# Shaping a nanobody against a STAS domain surface

A helical protein surface poses a double problem: its nonpolar patches must be covered closely, while the charged and polar groups among them need either a partner or access to water. The target here was a STAS domain-containing protein from Pseudoalteromonas, and the binder a 112-residue nanobody. All structures and binding changes were computed by structure prediction, and none was measured.

Target sequence: MIGHGKISCTWQSNILHLNVFGPFNVIGVKSAFEELKKQATICSQDTWYRIDVIDEQTLGCPEVMKIIGQTYVWSLENNCQMIAIVCANRVQLSLLNAFIEKSGLNIRAFTNQEEAIATLHNLSTQRG

Starting nanobody: EVQLVESGGGLVQAGGSLRLSCVASGIFSLMLQLAWYRQPPGNERDWVATILLKRAEYADSVKGRFTVSRDNAKNTLYLQMNSLEPEDTATYYCWDKFDDIWGQGTLVTVSS

Structure prediction before any mutation:
Amino acid sequence: MIGHGKISCTWQSNILHLNVFGPFNVIGVKSAFEELKKQATICSQDTWYRIDVIDEQTLGCPEVMKIIGQTYVWSLENNCQMIAIVCANRVQLSLLNAFIEKSGLNIRAFTNQEEAIATLHNLSTQRG
Amino acid sequence: EVQLVESGGGLVQAGGSLRLSCVASGIFSLMLQLAWYRQPPGNERDWVATILLKRAEYADSVKGRFTVSRDNAKNTLYLQMNSLEPEDTATYYCWDKFDDIWGQGTLVTVSS
Repeated sequence: MIGHGKISCTWQSNILHLNVFGPFNVIGVKSAFEELKKQATICSQDTWYRIDVIDEQTLGCPEVMKIIGQTYVWSLENNCQMIAIVCANRVQLSLLNAFIEKSGLNIRAFTNQEEAIATLHNLSTQRG
Repeated sequence: EVQLVESGGGLVQAGGSLRLSCVASGIFSLMLQLAWYRQPPGNERDWVATILLKRAEYADSVKGRFTVSRDNAKNTLYLQMNSLEPEDTATYYCWDKFDDIWGQGTLVTVSS
């Protein structure tokens, strides 16, 4: 089976920017997870932040959603201080807010990319 | 469907050690907030330890003797039990708080 979906990663200071292009199948989301690990490791930042800009097709079946959740857990366990997720629509926002509330993870969902970037930047400058 | 399966229980002499494993099977679990509980024979289920991300907390009765850890790549939660006492005899259960799923338990018997 061929993997579907991809990510594009860019560092700006200690903020890792992911552009996320769905739809994902399990093979594709696992491949994206390996790419994320590679990018986070290359930077060697002591602490970092993550921002995901997801398209309308990124959120998928429950198994894909579980693996996406595993990417959040992995990041937060590996010195990521907070994750911002920029949603493409209100349905994604509602789903992610429910996940965030249930999980208690240090994640925030946005519909405005400029707001998400400003939030992470302010947090990174306040960090000791 | 997510299932938790404990293993590693058995008979051990006082002062000995055991390592329990809890493996998540089926559809992937986040392994986000996990706990160990134990039920001594004829008694209620007691909290042993909890782990959230990298932070672990322990019941006073096991501090310094038990260590909880996890391996997300293997979907496995561990409980390393050292300096075992007969009072540690119990069926040990793992619990995934996020998905609210319990394992079936593994029996640990500590002989004097």

Numbering runs sequentially along each chain, without an antibody scheme. Each mutant was built on the best design so far, the current lead, and compared with it. Edited residues always belong to the binder.

## 1. L32I

L32, in CDR1, lay against the target's S103 and L105. With L32I, the predicted hold tightened, and the mutant became the current lead. Isoleucine also reached the target's V73 and F99, while the binder's L30 gained contact with K66. Branching nearer the backbone probably suited this largely nonpolar patch.

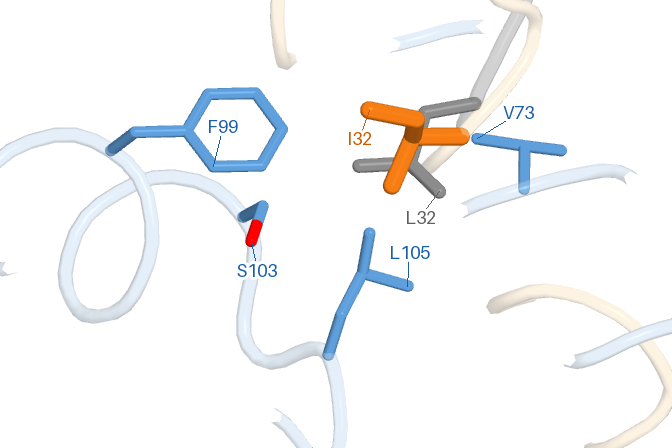
L32I beside the target's V73, F99, S103 and L105, with the old side chain gray, the new one orange and target residues blue. Here and below, any dashes link polar atoms that lie close in one sampled model; some don't hold up in repeat predictions, and the text doesn't count them.

## 2. L52R and R55K

In CDR2, L52 grazed the target's S103, and R55 had no stable contact. For L52R with R55K, the prediction was no difference, and the lead stood. R52 hydrogen-bonded to the target backbone at S103 and G104, while K55 stayed unengaged. The new bonds may only have repaid the cost of displacing water.

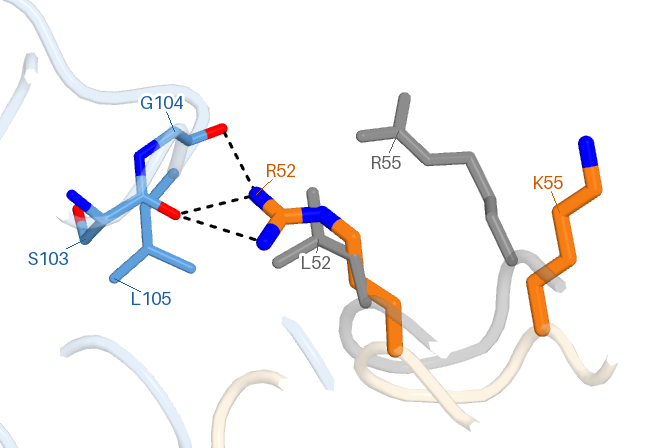
L52R and R55K, with the target's S103, G104 and L105.

## 3. F28N and L53Y

F28, in CDR1, brushed the target's K66 and Q70; L53, in CDR2, rested on E77 and L105. Given F28N and L53Y, predicted binding dropped sharply. No reliable complex emerged, so the loss of one ring could not be separated from the addition of another.

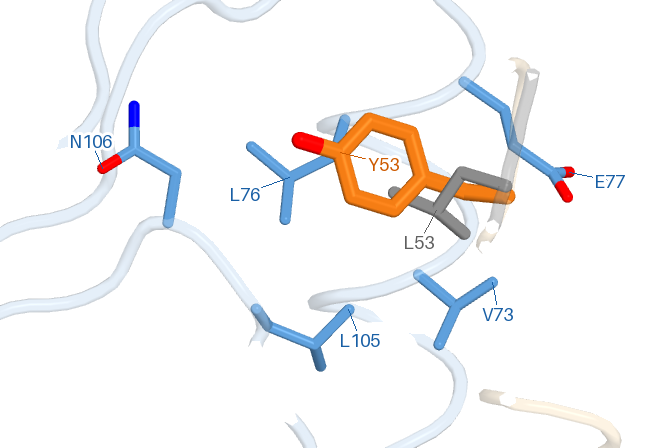
L53Y, with the target's V73, L76, E77 and L105.

## 4. S29P and L53I

S29, in CDR1, only skimmed the target's K66 and Q70, while L53 met E77 and L105. S29P with L53I tightened the modelled hold, and both were carried forward. The P29 backbone hydrogen-bonded to Q70, and I53 added the target's V73 and L76. The binder's F28 settled against the target's K30 and I67, and its Q33 bonded to the K102 backbone. A stiffer loop and broader nonpolar contact may both have helped.

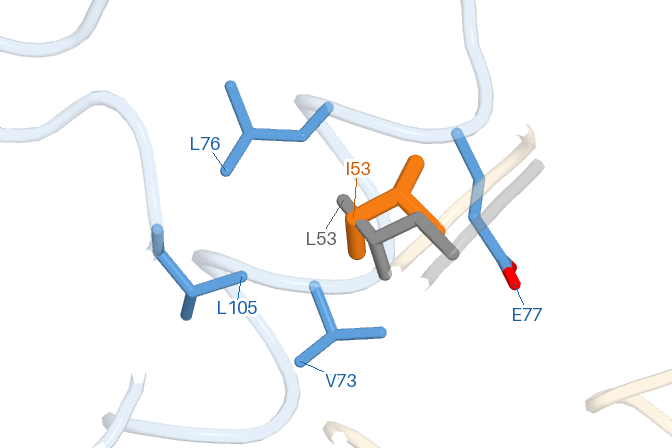
L53I, with the target's V73, L76, E77 and L105.

## 5. F98Y

F98, in CDR3, packed against the target's F99, K102 and S103, with a backbone hydrogen bond to K102. F98Y was predicted to make no difference and was not kept. Tyrosine preserved those contacts, although the binder's Q33 lost its bond to K102. The hydroxyl appeared to be tolerated.

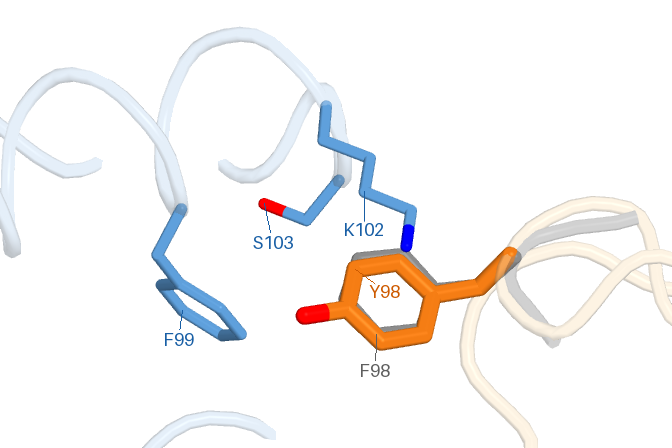
F98Y, with the target's F99, K102 and S103.

## 6. F28M and F98E

F28 now lay on the target's K30, E63 and I67, and F98 on F99, K102 and S103. Under F28M and F98E, computed binding fell steeply. The complex could not be modelled with confidence. Losing two rings plausibly removed too much packing, though either edit might have sufficed.

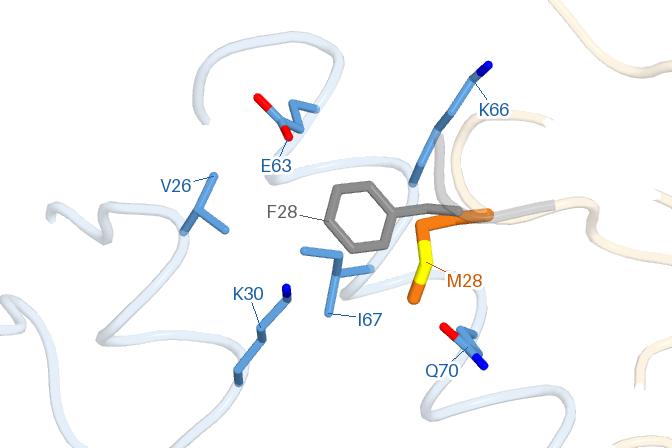
F28M, with the target's K30, E63, K66 and I67.

## 7. I27M and F98L

I27, in CDR1, touched the target's E63, and F98 covered F99, K102 and S103. I27M with F98L left the predicted hold far looser. Both replacements kept their partners, but the binder's Q33 lost its contacts with K102 and S103. Leucine may have been a poor substitute for a flat ring, but the contacts explained little of so large a loss.

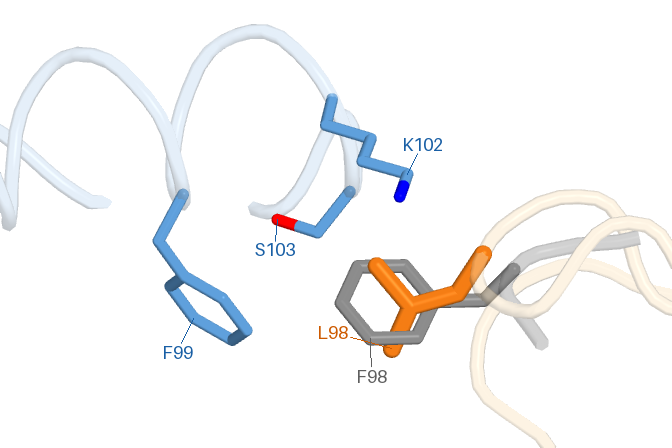
F98L, with the target's F99, K102 and S103.

## 8. F28R and I53W

F28 contacted the target's K30, E63 and I67; I53 sat among V73, L76, E77 and L105. The predicted verdict on F28R with I53W was much worse, and no dependable pose was found. Arginine could have been repelled by nearby target lysines, or tryptophan could have been too bulky.

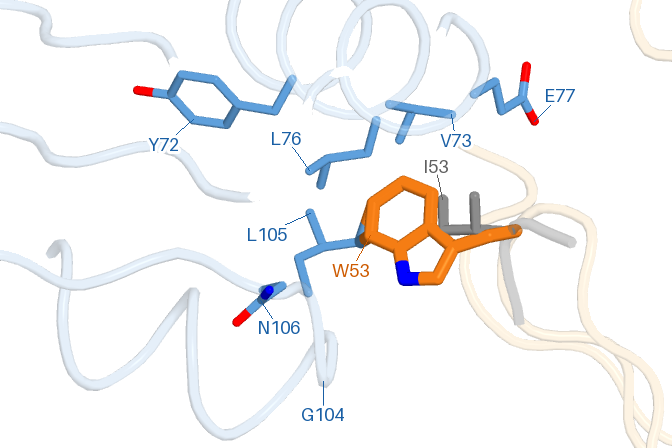
I53W, with the target's V73, L76, E77 and L105.

## 9. P29A

The P29 backbone hydrogen-bonded to the target's Q70. With P29A, expected binding declined. Alanine scarcely reached Q70, the binder's F28 left the target's K30, and Q33 lost its bonds to K102 and S103. Proline restricts backbone rotation and had probably held CDR1 in a useful shape.

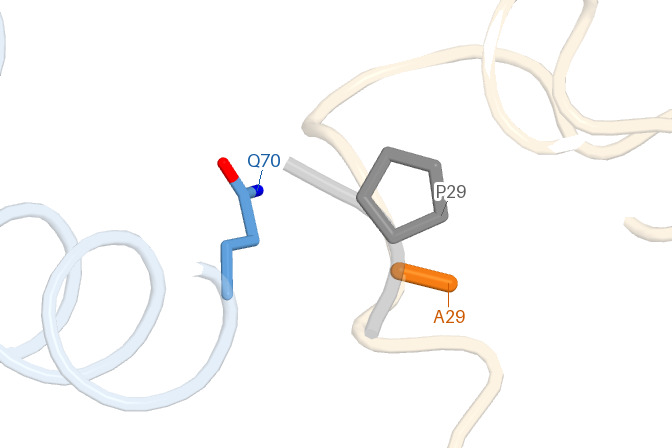
P29A, with the target's Q70.

## 10. L30I and Q33R

In CDR1, L30 packed against the target's K66, G69 and Q70, while Q33 bonded to the backbone of K102 and S103. L30I with Q33R loosened the modelled hold. I30 retained only K66, R33 made glancing contacts, and the binder's F28 lost the target's K30. Either poorer packing or the lost bonds could have been responsible.

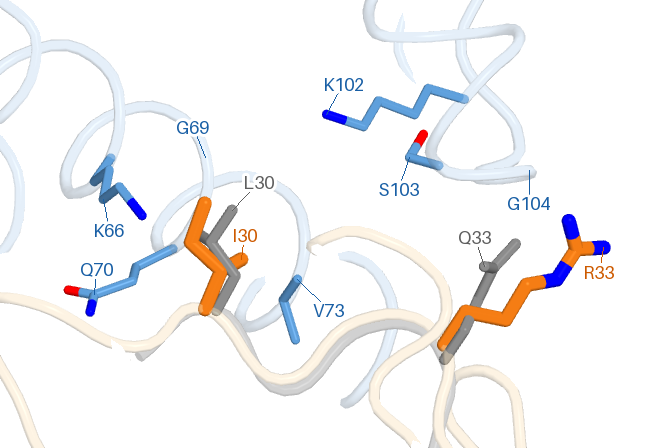
L30I and Q33R, with the target's K66, G69, Q70, K102 and S103.

## 11. L52F and F98Y

L52 lightly touched the target's S103, G104 and L105, and F98 lay on F99, K102 and S103. L52F with F98Y was predicted to be better and became the current lead. F52 packed onto G104 and L105, and Y98 kept the old contacts, although I32 lost the target's V73 and Q33 lost both backbone bonds. Since F98Y alone had been neutral, the gain probably came from F52, alone or with Y98. Glycine, lacking a side chain, lets a ring approach closely.

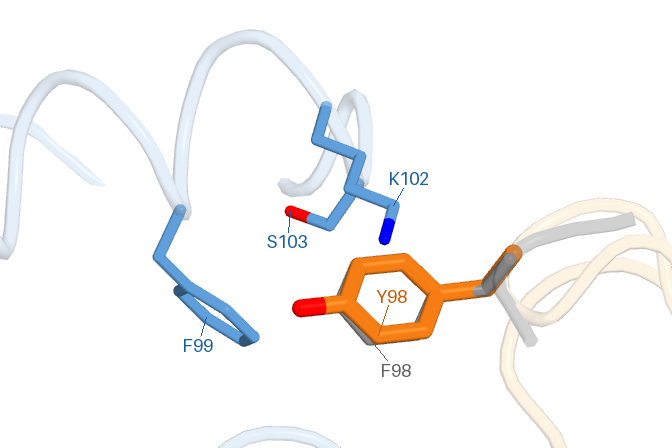
F98Y, with the target's F99, K102 and S103.

## 12. L30M and R55K

L30 rested on the target's K66, G69 and Q70, while R55 had no lasting partner. Given L30M and R55K, computed binding dropped. M30 exchanged Q70 for the target's F99, and K55 remained out of contact, making methionine the likelier cause.

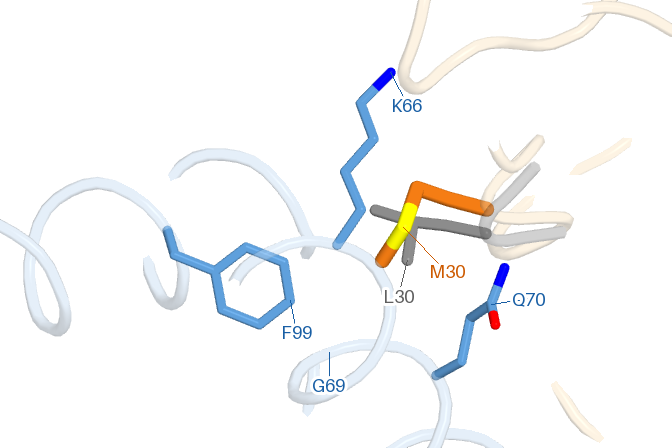
L30M, with the target's K66, G69, Q70 and F99.

## 13. F52I and Y98F

F52 covered the target's G104 and L105, and Y98 met F99, K102 and S103. After F52I and Y98F, the predicted hold was much looser. I52 made no stable contact, whereas F98 kept tyrosine's partners. The binder's I32 and I53 regained V73, and Q33 its bond to S103, without compensating. The missing ring at 52 seemed the main cost, though it was not isolated.

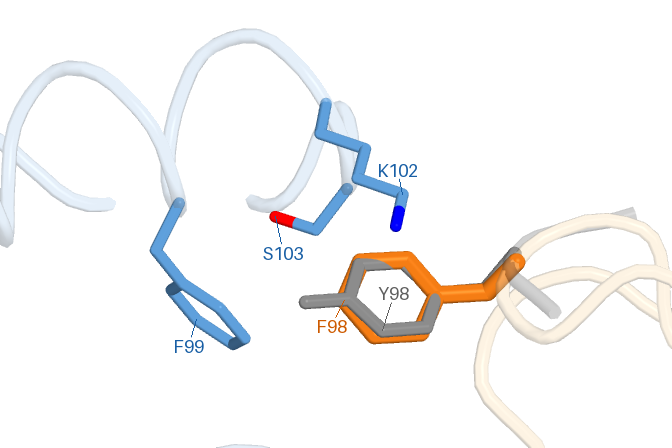
Y98F, with the target's F99, K102 and S103.

## 14. I53M and D99Y

I53 touched the target's L76, E77 and L105, and D99, in CDR3, formed a salt bridge with K66. I53M with D99Y was predicted to be far worse. M53 added V73, but Y99 found no steady partner; the binder's F28 also lost E63, and F52 lost G104. The broken charge pair was a plausible, unproven cause.

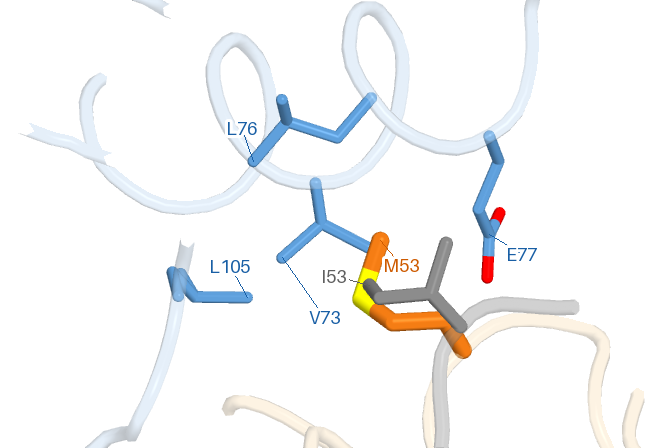
I53M, with the target's V73, L76, E77 and L105.

## 15. L30M

L30 lay against the target's K66, G69 and Q70. With L30M alone, modelled binding fell. Methionine again traded Q70 for F99, showing that R55K was not needed for the earlier loss. Leucine's compact, forked shape apparently fitted this helix better than a flexible chain did.

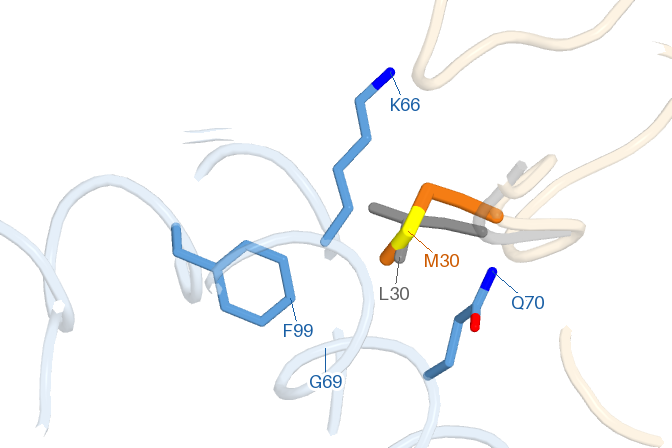
L30M, with the target's K66, G69, Q70 and F99.

## 16. P29A

P29 still bonded through its backbone to the target's Q70. P29A, now on the lead carrying F52 and Y98, loosened the expected hold. The bond survived this time, but the binder's F28 again lost the target's K30. This suggested that proline mattered for loop shape beyond that single bond.

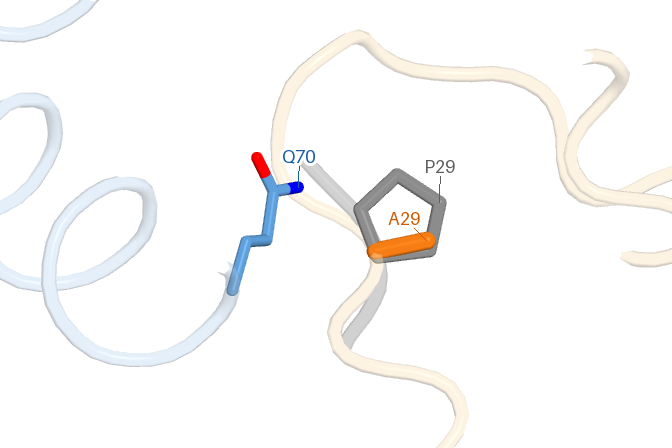
P29A, with the target's Q70.

## 17. P29V and F52P

P29 engaged the target's Q70, and F52 lay over G104 and L105. The prediction for P29V with F52P was far worse, with no credible pose. Freeing CDR1, removing the ring and constraining CDR2 were all possible causes.

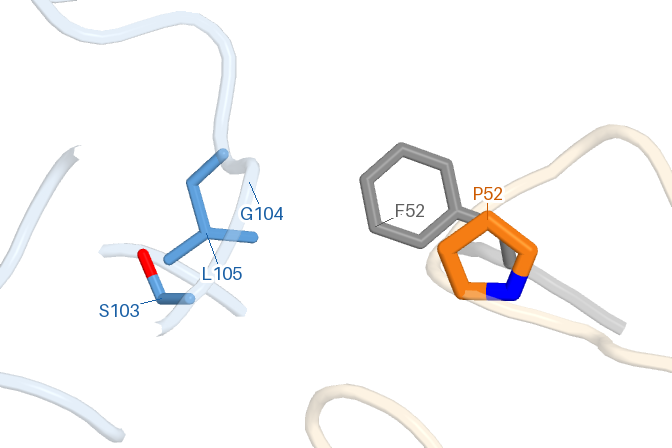
F52P, with the target's S103, G104 and L105.

## 18. I32T

I32 packed against the target's F99, S103 and L105. Given I32T, predicted binding dropped. Threonine kept only L105. The binder's F28 and L30 both lost K66, while I27, F28 and L30 gained contacts with E63, Q70 and F99, respectively. Threonine branches like isoleucine, but was probably too small and polar here.

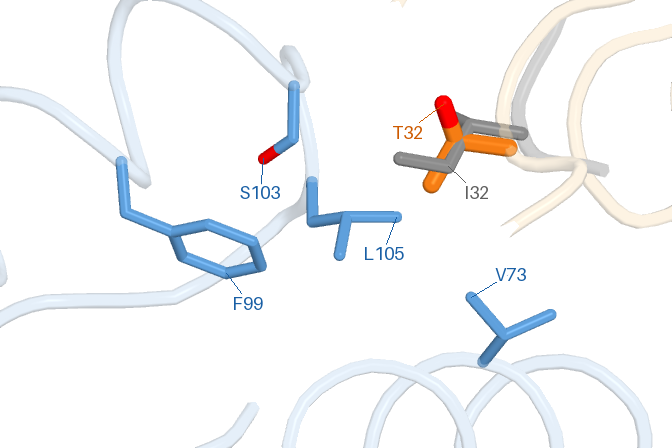
I32T, with the target's V73, F99, S103 and L105.

## What the predictions favored

The best design was mutant 11, carrying S29P, L32I, L52F, L53I and F98Y. It was predicted to bind far better than the start, with moderate confidence in the interface.

Final nanobody: EVQLVESGGGLVQAGGSLRLSCVASGIFPLMIQLAWYRQPPGNERDWVATIFIKRAEYADSVKGRFTVSRDNAKNTLYLQMNSLEPEDTATYYCWDKYDDIWGQGTLVTVSS

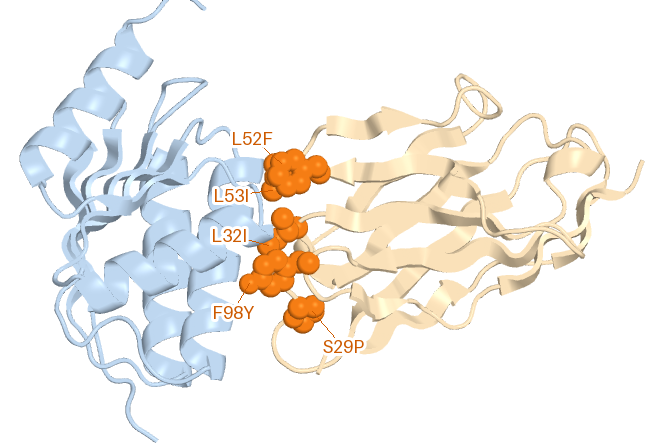
The final complex, with the target pale blue, the binder pale orange and side chains that differ from the start as orange spheres.

The predictions favored closely fitted nonpolar side chains on the binder: leucine at 30 against the target's K66, G69 and Q70, isoleucine at 32 against F99, S103 and L105, and isoleucine at 53 against L76, E77 and L105. Proline at 29 appeared to position CDR1. Rings were favored at 28, over the target's K30, E63, K66 and I67; at 52, over G104 and L105; and at 98, where phenylalanine or tyrosine covered F99, K102 and S103. The evidence for position 53 and these rings came mostly from paired edits.

Polar contacts completed the interface. The binder's D99 paired with the target's K66, and the untested framework residues R70 and N72 formed a salt bridge and a hydrogen bond with E77, which the binder's K54 also touched.

The predictions argued against alanine at 29, methionine at 30 and threonine at 32. Less directly, they discouraged removing the rings, placing bulky aromatics at 53 or giving up the acid at 99.